The surface this antibody Fv covers, on a family 9 glycosyl transferase, is a patch of helices and adjoining loops that mixes aromatic and aliphatic side chains with scattered charges. Structures and outcomes alike come from computation, so every effect on binding is a prediction and none is a measurement.

Target sequence: MLLIAPWCKKLINGKENPKNYPWWPELISLIDEPIIQVGVAGELQLVPDFRQNLSIAELTKLLSISRTWISCDSFFQHLAWDVGKPGIVLWSVSDPKIFGHPENTNLLKDRSCLAPNQFLWWEQTEHDKEKFVRPEQVIPHLR

Starting design: VH: EVQLVESGGGLVQPGGSLRLSCAASGYDFSQRYTHWVRQAPGKGLEWVARVNQETGKTSYNQKFKGRFTLSVDNSKNTAYLQMNSLRAEDTAVYYCARVMMLWWGQGTLVTVSS VL: DIQMTQSPSSLSASVGDRVTITCRSSQSISDGDFYMLFHWYQQKPGKAPKLLIYTASDLESGVPSRFSGSGSGTDFTLTISSLQPEDFATYFCSQSNKWYITFGQGTKVEIK

The predicted pose of the binder on its target:
Amino acid sequence: MLLIAPWCKKLINGKENPKNYPWWPELISLIDEPIIQVGVAGELQLVPDFRQNLSIAELTKLLSISRTWISCDSFFQHLAWDVGKPGIVLWSVSDPKIFGHPENTNLLKDRSCLAPNQFLWWEQTEHDKEKFVRPEQVIPHLR
Amino acid sequence: EVQLVESGGGLVQPGGSLRLSCAASGYDFSQRYTHWVRQAPGKGLEWVARVNQETGKTSYNQKFKGRFTLSVDNSKNTAYLQMNSLRAEDTAVYYCARVMMLWWGQGTLVTVSS
Amino acid sequence: DIQMTQSPSSLSASVGDRVTITCRSSQSISDGDFYMLFHWYQQKPGKAPKLLIYTASDLESGVPSRFSGSGSGTDFTLTISSLQPEDFATYFCSQSNKWYITFGQGTKVEIK
Repeated sequence: MLLIAPWCKKLINGKENPKNYPWWPELISLIDEPIIQVGVAGELQLVPDFRQNLSIAELTKLLSISRTWISCDSFFQHLAWDVGKPGIVLWSVSDPKIFGHPENTNLLKDRSCLAPNQFLWWEQTEHDKEKFVRPEQVIPHLR
Repeated sequence: EVQLVESGGGLVQPGGSLRLSCAASGYDFSQRYTHWVRQAPGKGLEWVARVNQETGKTSYNQKFKGRFTLSVDNSKNTAYLQMNSLRAEDTAVYYCARVMMLWWGQGTLVTVSS
Repeated sequence: DIQMTQSPSSLSASVGDRVTITCRSSQSISDGDFYMLFHWYQQKPGKAPKLLIYTASDLESGVPSRFSGSGSGTDFTLTISSLQPEDFATYFCSQSNKWYITFGQGTKVEIK
């Protein structure tokens, strides 16, 4: 089975987090295996099996039995790296050379998408769906 | 459950050496970082160093670089902290921690005294 | 290196009081790096630190709901909404980046 951690933390100003991948429904429709979503209560549910508010111990156990995972640039990709489970990270405005791990598949559309200042809060960066890879670019990496 | 057990603490004279061990057991998965953190009696927490269990790559608090050396033995799921040229100020409980500092051992006491 | 300064260093409060502990970083760090690796710990005498809150605001399973965390910019807070006798402890914040980890100096909470 495949894990997804689709959502980054909510911004203080209420705007869409510019790191949130915008094509989860389309991507999920192309996946032909069971998917478990992890996250916190109140996040949009994308698949029937949504496990909310898991402890770190529960998350690490779930990671250990998963085939792989897909996430945005969030806490989850750092936890998965430290556990030693490689997966796919969908980047947009944050720089995978700064925040990513080389053991993961880091999918950044183009370096021109990166925000000019990587050390400010994301409330000042608008969400732009054109800054993400398309679902068909993700699928070859799920093999 | 992940279990972390430190060992190798004890009484040592100034200028001496000691090797601490952090043995891990639990889930059948690889782990990247083992951290060492110390706490002098009545004081706060101080990060000492970390080692990547898979690659052996290390990072040190600059205060300890040159005196303390980390290594791993993955056949035993163990990380080692080699402490040399020990001083009285190194007296502390030494903890190991894994999984983003979320699991801690119970600690091992190192006392450096004449 | 990034310094973490907690305030206050100690406090005394009565059972039922609302307690707030702050942690301030010496540098502004991006949400992706700093927010992800900022934690709060509780330590009781003779025991190892115990995780309370990870990534600034996410409550670890089994931690009572009276504990909460929040943060913005360089300032982070741990709040105990109604102090209980078992909350007598020292509380530490931490940050972690690719190169090192630093802790706040600790806040000792004493029950009157």

Numbering is sequential along each chain, with no antibody numbering scheme. Each mutant is compared with the parent sequence, meaning the best design up to that point.

For the mutant carrying heavy-chain tryptophan in place of Ser30, valine in place of Arg32 and methionine in place of Leu102, predicted association is disfavored relative to the parent sequence. Valine gives up the arginine's hydrogen bonds to target Trp81 and Asp82, a plausible cost. The tryptophan gains no real contact, and the methionine adds only target Ala57.

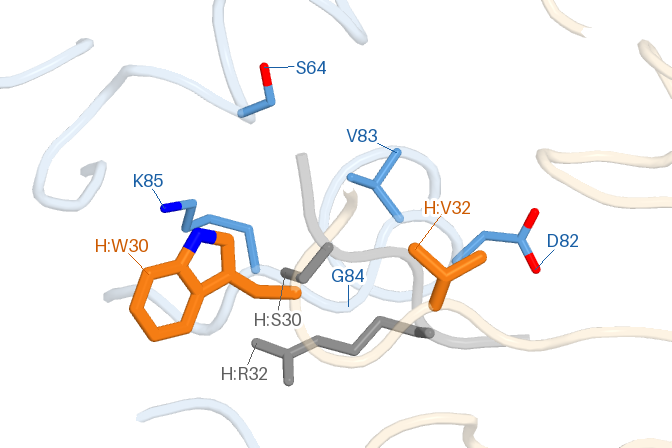
Heavy-chain valine in place of Arg32 and tryptophan in place of Ser30 near target Asp82, Val83 and Gly84, with old side chains gray, new ones orange and target residues blue. Dashes in these pictures mark polar contacts in a single prediction; some don't hold up in repeat predictions, and the text doesn't count them.

With heavy-chain methionine in place of Gln31 and light-chain lysine in place of Gly32, predicted binding rises. The pose shifts, and both formerly marginal positions engage: methionine rests on target Val83, while lysine lies against target Trp121 and Trp122 and hydrogen-bonds to the Leu120 backbone. Both edits carry forward.

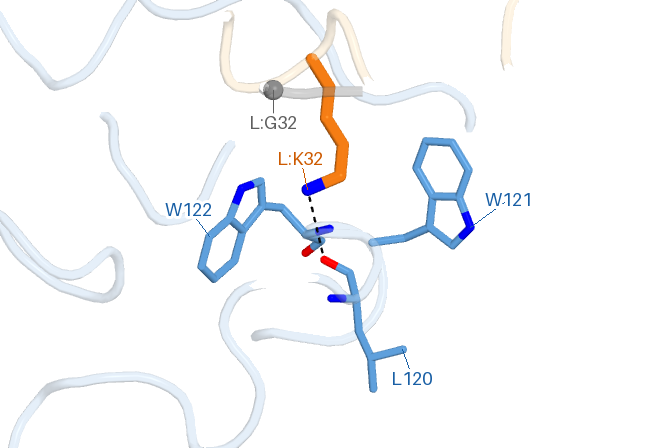
Light-chain lysine in place of Gly32, with target Leu120, Trp121 and Trp122.

The next mutant has heavy-chain glutamine in place of Tyr33, with light-chain asparagine in place of Asp31 and phenylalanine in place of Asn97, and its modelled binding is stronger than the parent sequence's. In a shifted pose, glutamine hydrogen-bonds to target Trp81 and Asp82. Asparagine, which can donate hydrogen bonds where aspartate cannot, engages the target backbone from Gln118 to Leu120. Phenylalanine adds nonpolar contact with target Ile98 and Phe99. Any of these could contribute, and all are kept.

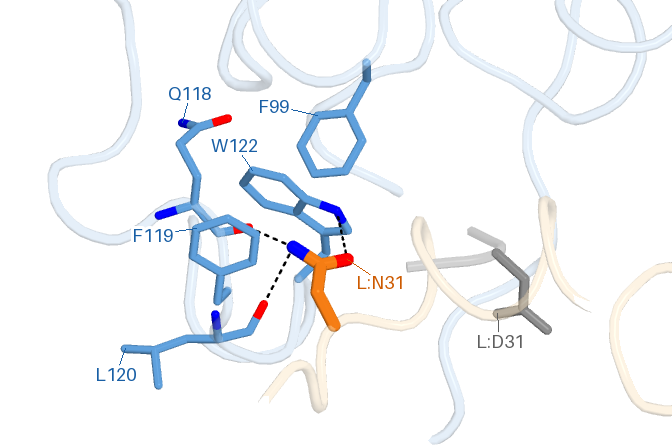
Light-chain asparagine in place of Asp31, with target Gln118, Phe119, Leu120 and Trp122.

Heavy-chain aspartate in place of Ser30, together with light-chain glycine in place of Trp99, is expected to strengthen the complex. The local contacts do not explain this: aspartate holds nothing steadily, and glycine gives up packing against target Trp81. Light-chain Phe34 does settle onto target Phe99 and Phe119, perhaps an indirect benefit. This mutant becomes the parent sequence.

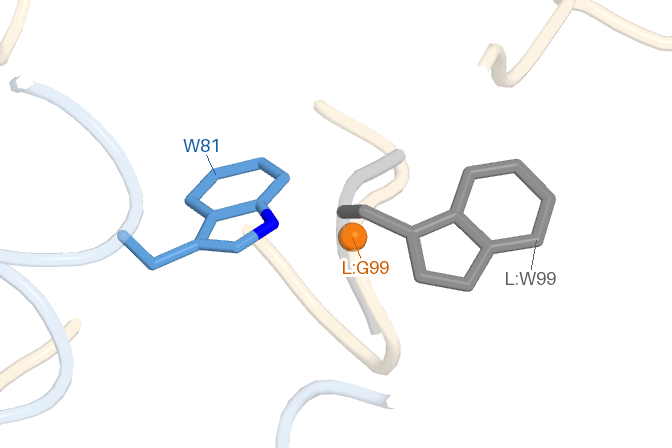
Light-chain glycine in place of Trp99, beside target Trp81.

Light-chain histidine in place of Asp33 and glutamate in place of Tyr35 seem, as a pair, inconsequential for predicted binding. Histidine removes a like-charge pairing with target Asp73 and hydrogen-bonds to Asp73 and His78, but surrenders the salt bridge to target Lys19 and the contact with Trp122. Gains and losses may cancel, while position 35 stays peripheral. Neither edit is kept.

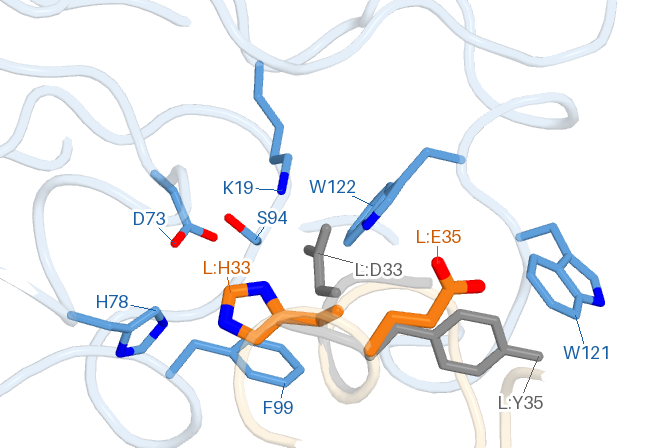
Light-chain histidine in place of Asp33 and glutamate in place of Tyr35, with target Lys19, Asp73, His78 and Trp121.

Set against the parent sequence, the mutant with heavy-chain serine in place of Asp28, light-chain tyrosine in place of Phe34 and light-chain alanine in place of Tyr54 is predicted to bind more weakly. The new tyrosine leaves target Phe99 and Phe119, and alanine loses Phe75 and hardly reaches Ile56. Lost aromatic packing is the likely cost.

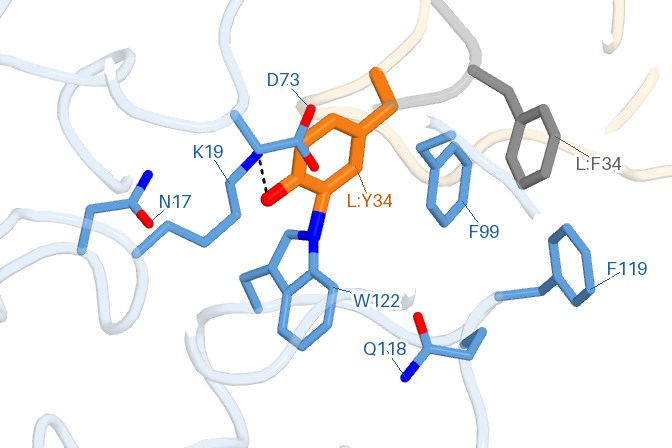
Light-chain tyrosine in place of Phe34, with target Phe99 and Phe119.

For the mutant carrying heavy-chain aspartate in place of Asn52, with light-chain lysine in place of Asn31 and valine in place of Thr55, computed association is strongly disfavored. Lysine retains contact with target Phe119 but none of the asparagine's hydrogen bonds, whereas valine preserves packing on target Phe75. The aspartate may also suit nearby target Glu103 poorly, and heavy-chain Arg50 loses its salt bridge there.

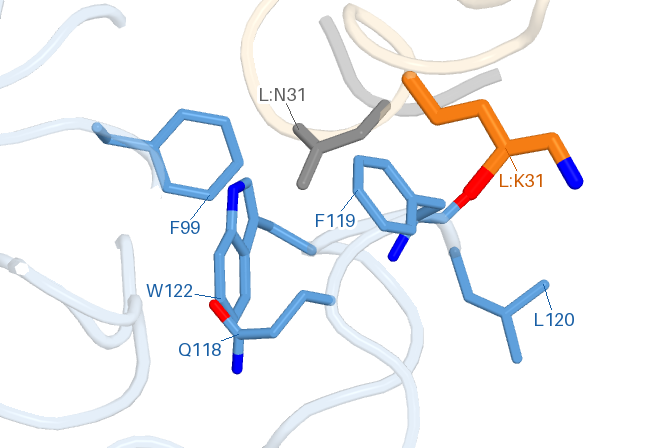
Light-chain lysine in place of Asn31, with target Gln118, Phe119, Leu120 and Trp122.

With glycine in place of both heavy-chain Asp28 and light-chain Lys98, predicted binding falls. The aspartate has no steady contact to lose, but the lysine's packing against target Ile98 disappears. That loss, or added loop flexibility, could be responsible.

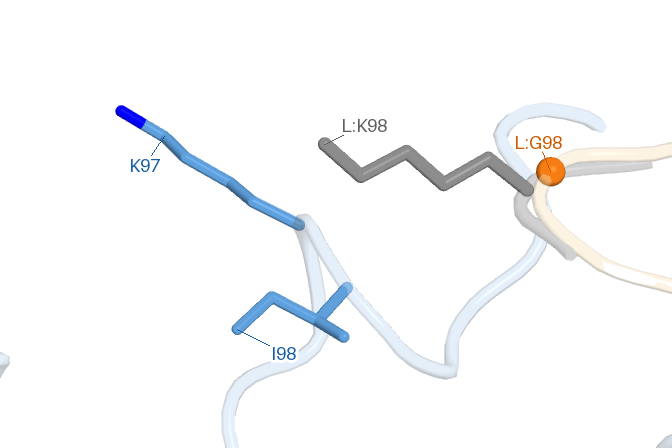
Light-chain glycine in place of Lys98, with target Lys97 and Ile98.

Next comes heavy-chain glycine in place of Asn52, with light-chain serine in place of Phe97 and leucine in place of Gly99, and modelled binding is far weaker than the parent sequence's. None of the new residues holds the target. Serine forfeits the ring's contact with target Ile98, and heavy-chain Lys57 leaves target Glu103; both losses may contribute.

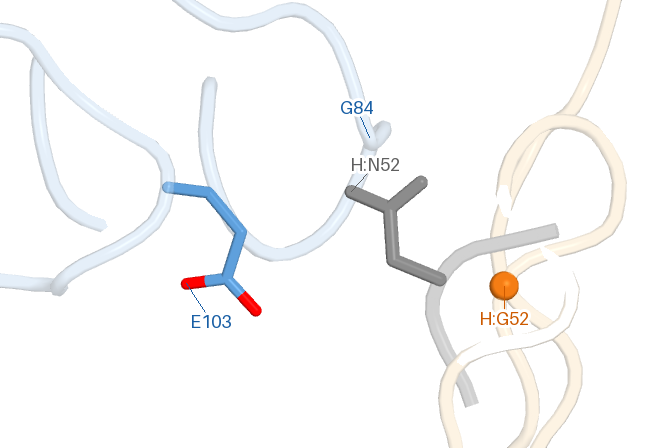
Heavy-chain glycine in place of Asn52, with target Gly84 and Glu103.

Light-chain leucine in place of Phe34, histidine in place of Met36 and lysine in place of Tyr54 are expected to weaken the complex greatly. Leucine keeps the same partners, but histidine loses target His78 and lysine loses target Phe75. The surface around Phe75 probably prefers nonpolar cover to these more polar side chains.

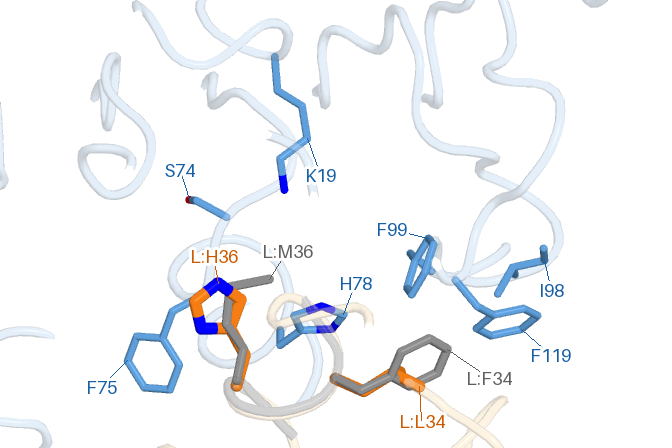
Light-chain histidine in place of Met36 and leucine in place of Phe34, with target Phe75, His78, Phe99 and Phe119.

It seems that heavy-chain valine in place of Met31, with light-chain glycine in place of Lys32 and histidine in place of Asp33, is favorable to predicted binding. Valine sits on target Val83, and histidine again trades the Lys19 salt bridge for hydrogen bonds to target Asp73 and His78. Glycine gives up packing on target Trp121, which light-chain Ser72 now contacts. Since the same histidine appeared in a neutral mutant, the gain may depend on its companions. All three edits carry forward.

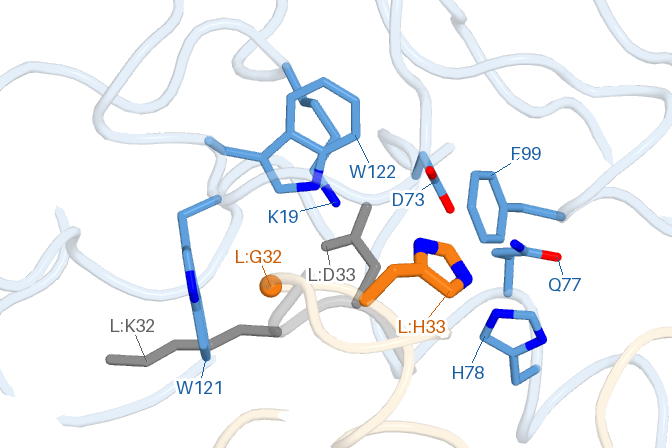
Light-chain histidine in place of Asp33 and glycine in place of Lys32, with target Lys19, Asp73, His78 and Trp121.

Compared with the parent sequence, the mutant with heavy-chain lysine in place of Arg50, heavy-chain aspartate in place of Lys57 and light-chain arginine in place of Ser30 is predicted to bind far more weakly. The salt bridge to target Glu103 disappears, and aspartate brings a like charge beside it. These changes probably outweigh the new arginine's backbone hydrogen bond to target Trp121.

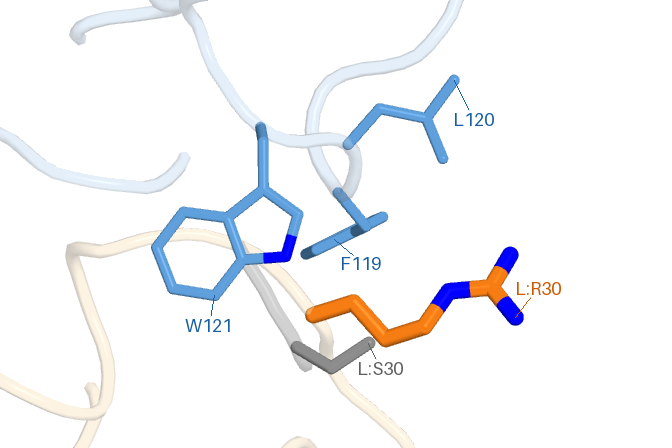
Light-chain arginine in place of Ser30, with target Phe119, Leu120 and Trp121.

For the mutant carrying heavy-chain histidine in place of Phe29, heavy-chain tyrosine in place of Asn52 and light-chain lysine in place of Gly32, predicted association is heavily disfavored. Tyrosine gains packing around target Trp81 and Pro86, and lysine forms a salt bridge with target Glu123. However, histidine abandons the target helix at Thr60, Lys61 and Ser64, and heavy-chain Gln33 loses its hydrogen bond to target Asp82. The new contacts apparently cannot compensate.

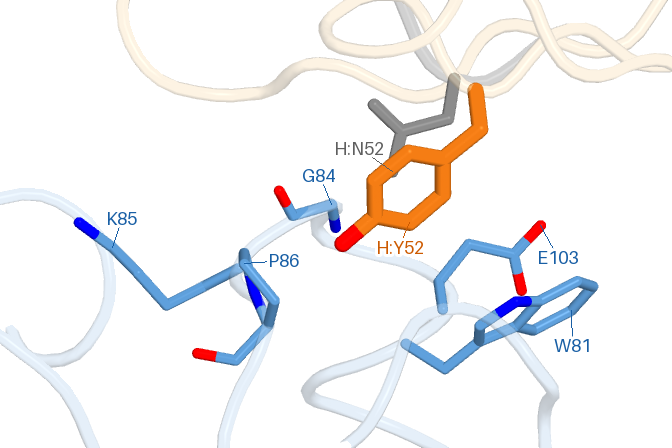
Heavy-chain tyrosine in place of Asn52, with target Trp81, Gly84, Pro86 and Glu103.

With heavy-chain lysine in place of Val31 and tyrosine in place of Gln33, computed binding falls sharply. Lysine only grazes target Val83. Tyrosine still lies against target Trp81 and Asp82 but lacks the glutamine's hydrogen bonds, suggesting that covering this site is not enough.

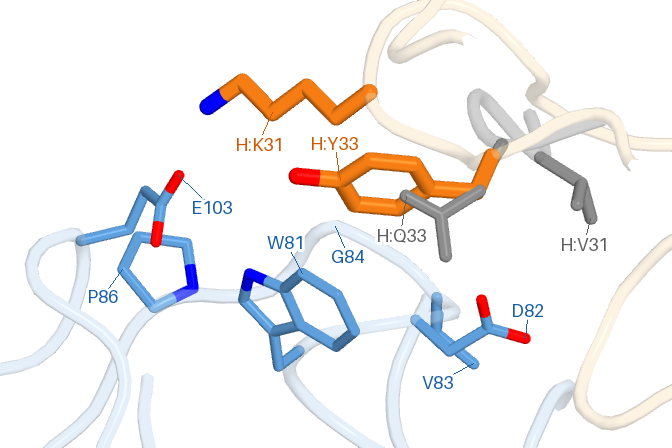
Heavy-chain tyrosine in place of Gln33 and lysine in place of Val31, with target Trp81, Asp82 and Val83.

Another mutant has heavy-chain isoleucine in place of Asn52 and threonine in place of Lys57, plus light-chain threonine in place of Asn31, and its modelled binding is much weaker than the parent sequence's. The pose shifts and isoleucine reaches target Trp81, but the threonines lose the contact with target Glu103 and the hydrogen bond to the Gln118 backbone, plausibly loosening both chains' hold.

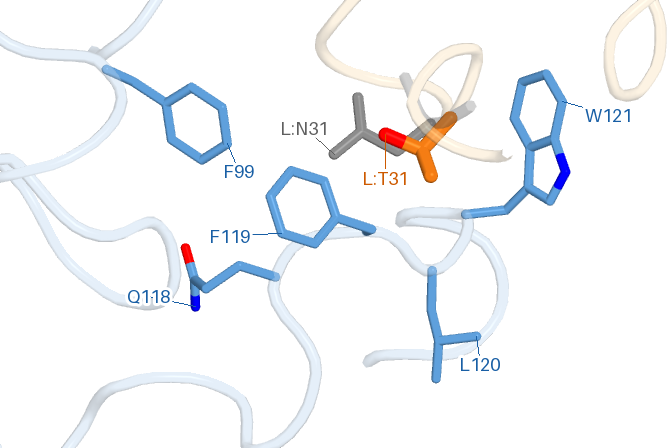
Light-chain threonine in place of Asn31, with target Gln118, Phe119 and Leu120.

Heavy-chain phenylalanine in place of Met100, with light-chain serine in place of Asn31 and glycine in place of His33, is expected to weaken the complex. Phenylalanine keeps much of the methionine's contact, including target Phe75 and Leu79. The smaller light-chain residues lose hydrogen bonds to target Gln118, Asp73 and His78, which seems the likelier cost.

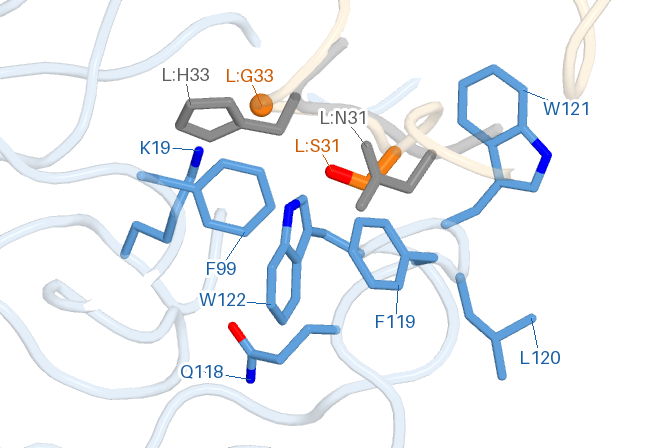
Light-chain serine in place of Asn31 and glycine in place of His33, with target Phe99, Gln118 and Phe119.

The best design overall is the parent sequence behind that last mutant, and it is predicted, with a confidently modelled interface, to bind far better than the start. Its new residues are heavy-chain Asp30, Val31 and Gln33, and light-chain Asn31, His33, Phe97 and Gly99.

Final design: VH: EVQLVESGGGLVQPGGSLRLSCAASGYDFDVRQTHWVRQAPGKGLEWVARVNQETGKTSYNQKFKGRFTLSVDNSKNTAYLQMNSLRAEDTAVYYCARVMMLWWGQGTLVTVSS VL: DIQMTQSPSSLSASVGDRVTITCRSSQSISNGHFYMLFHWYQQKPGKAPKLLIYTASDLESGVPSRFSGSGSGTDFTLTISSLQPEDFATYFCSQSFKGYITFGQGTKVEIK

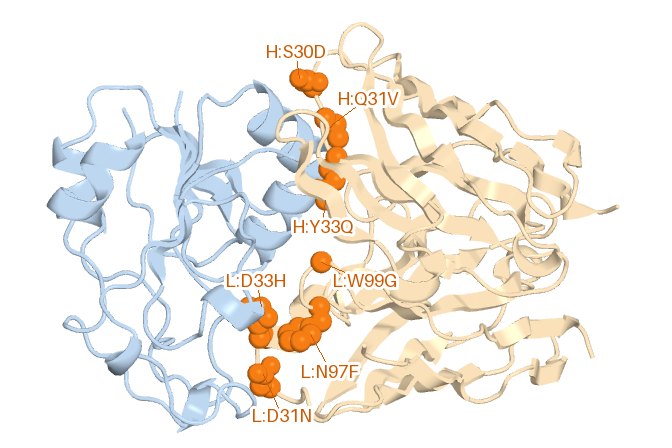
The whole final complex, with the target pale blue, the binder pale orange and side chains that differ from the start as orange spheres.

Because edits always came in groups, preferences at single positions remain inferences. The predictions favor nonpolar cover of the target helices: heavy-chain Phe29 at Thr60 and Lys61, heavy-chain Val31 at Val83, and heavy-chain Met100 with light-chain Met36 and Tyr54 around Phe75. Light-chain Phe97 and Lys98 similarly cover target Ile98. Polar sites favor matched hydrogen-bonding groups: heavy-chain Gln33 and His35 at target Asp82, light-chain Asn31 at the target Gln118 backbone, and perhaps light-chain His33 at target Asp73 and His78. Target Glu103 favors positive neighbors, supplied by heavy-chain Arg50 and Lys57.

The predictions argue against acidic residues near target Glu103, small or polar replacements for the binder's packing aromatics, and replacing light-chain Asn31. They also counsel caution at heavy-chain Asn52, where every replacement belongs to a much poorer mutant even though the asparagine scarcely meets the target.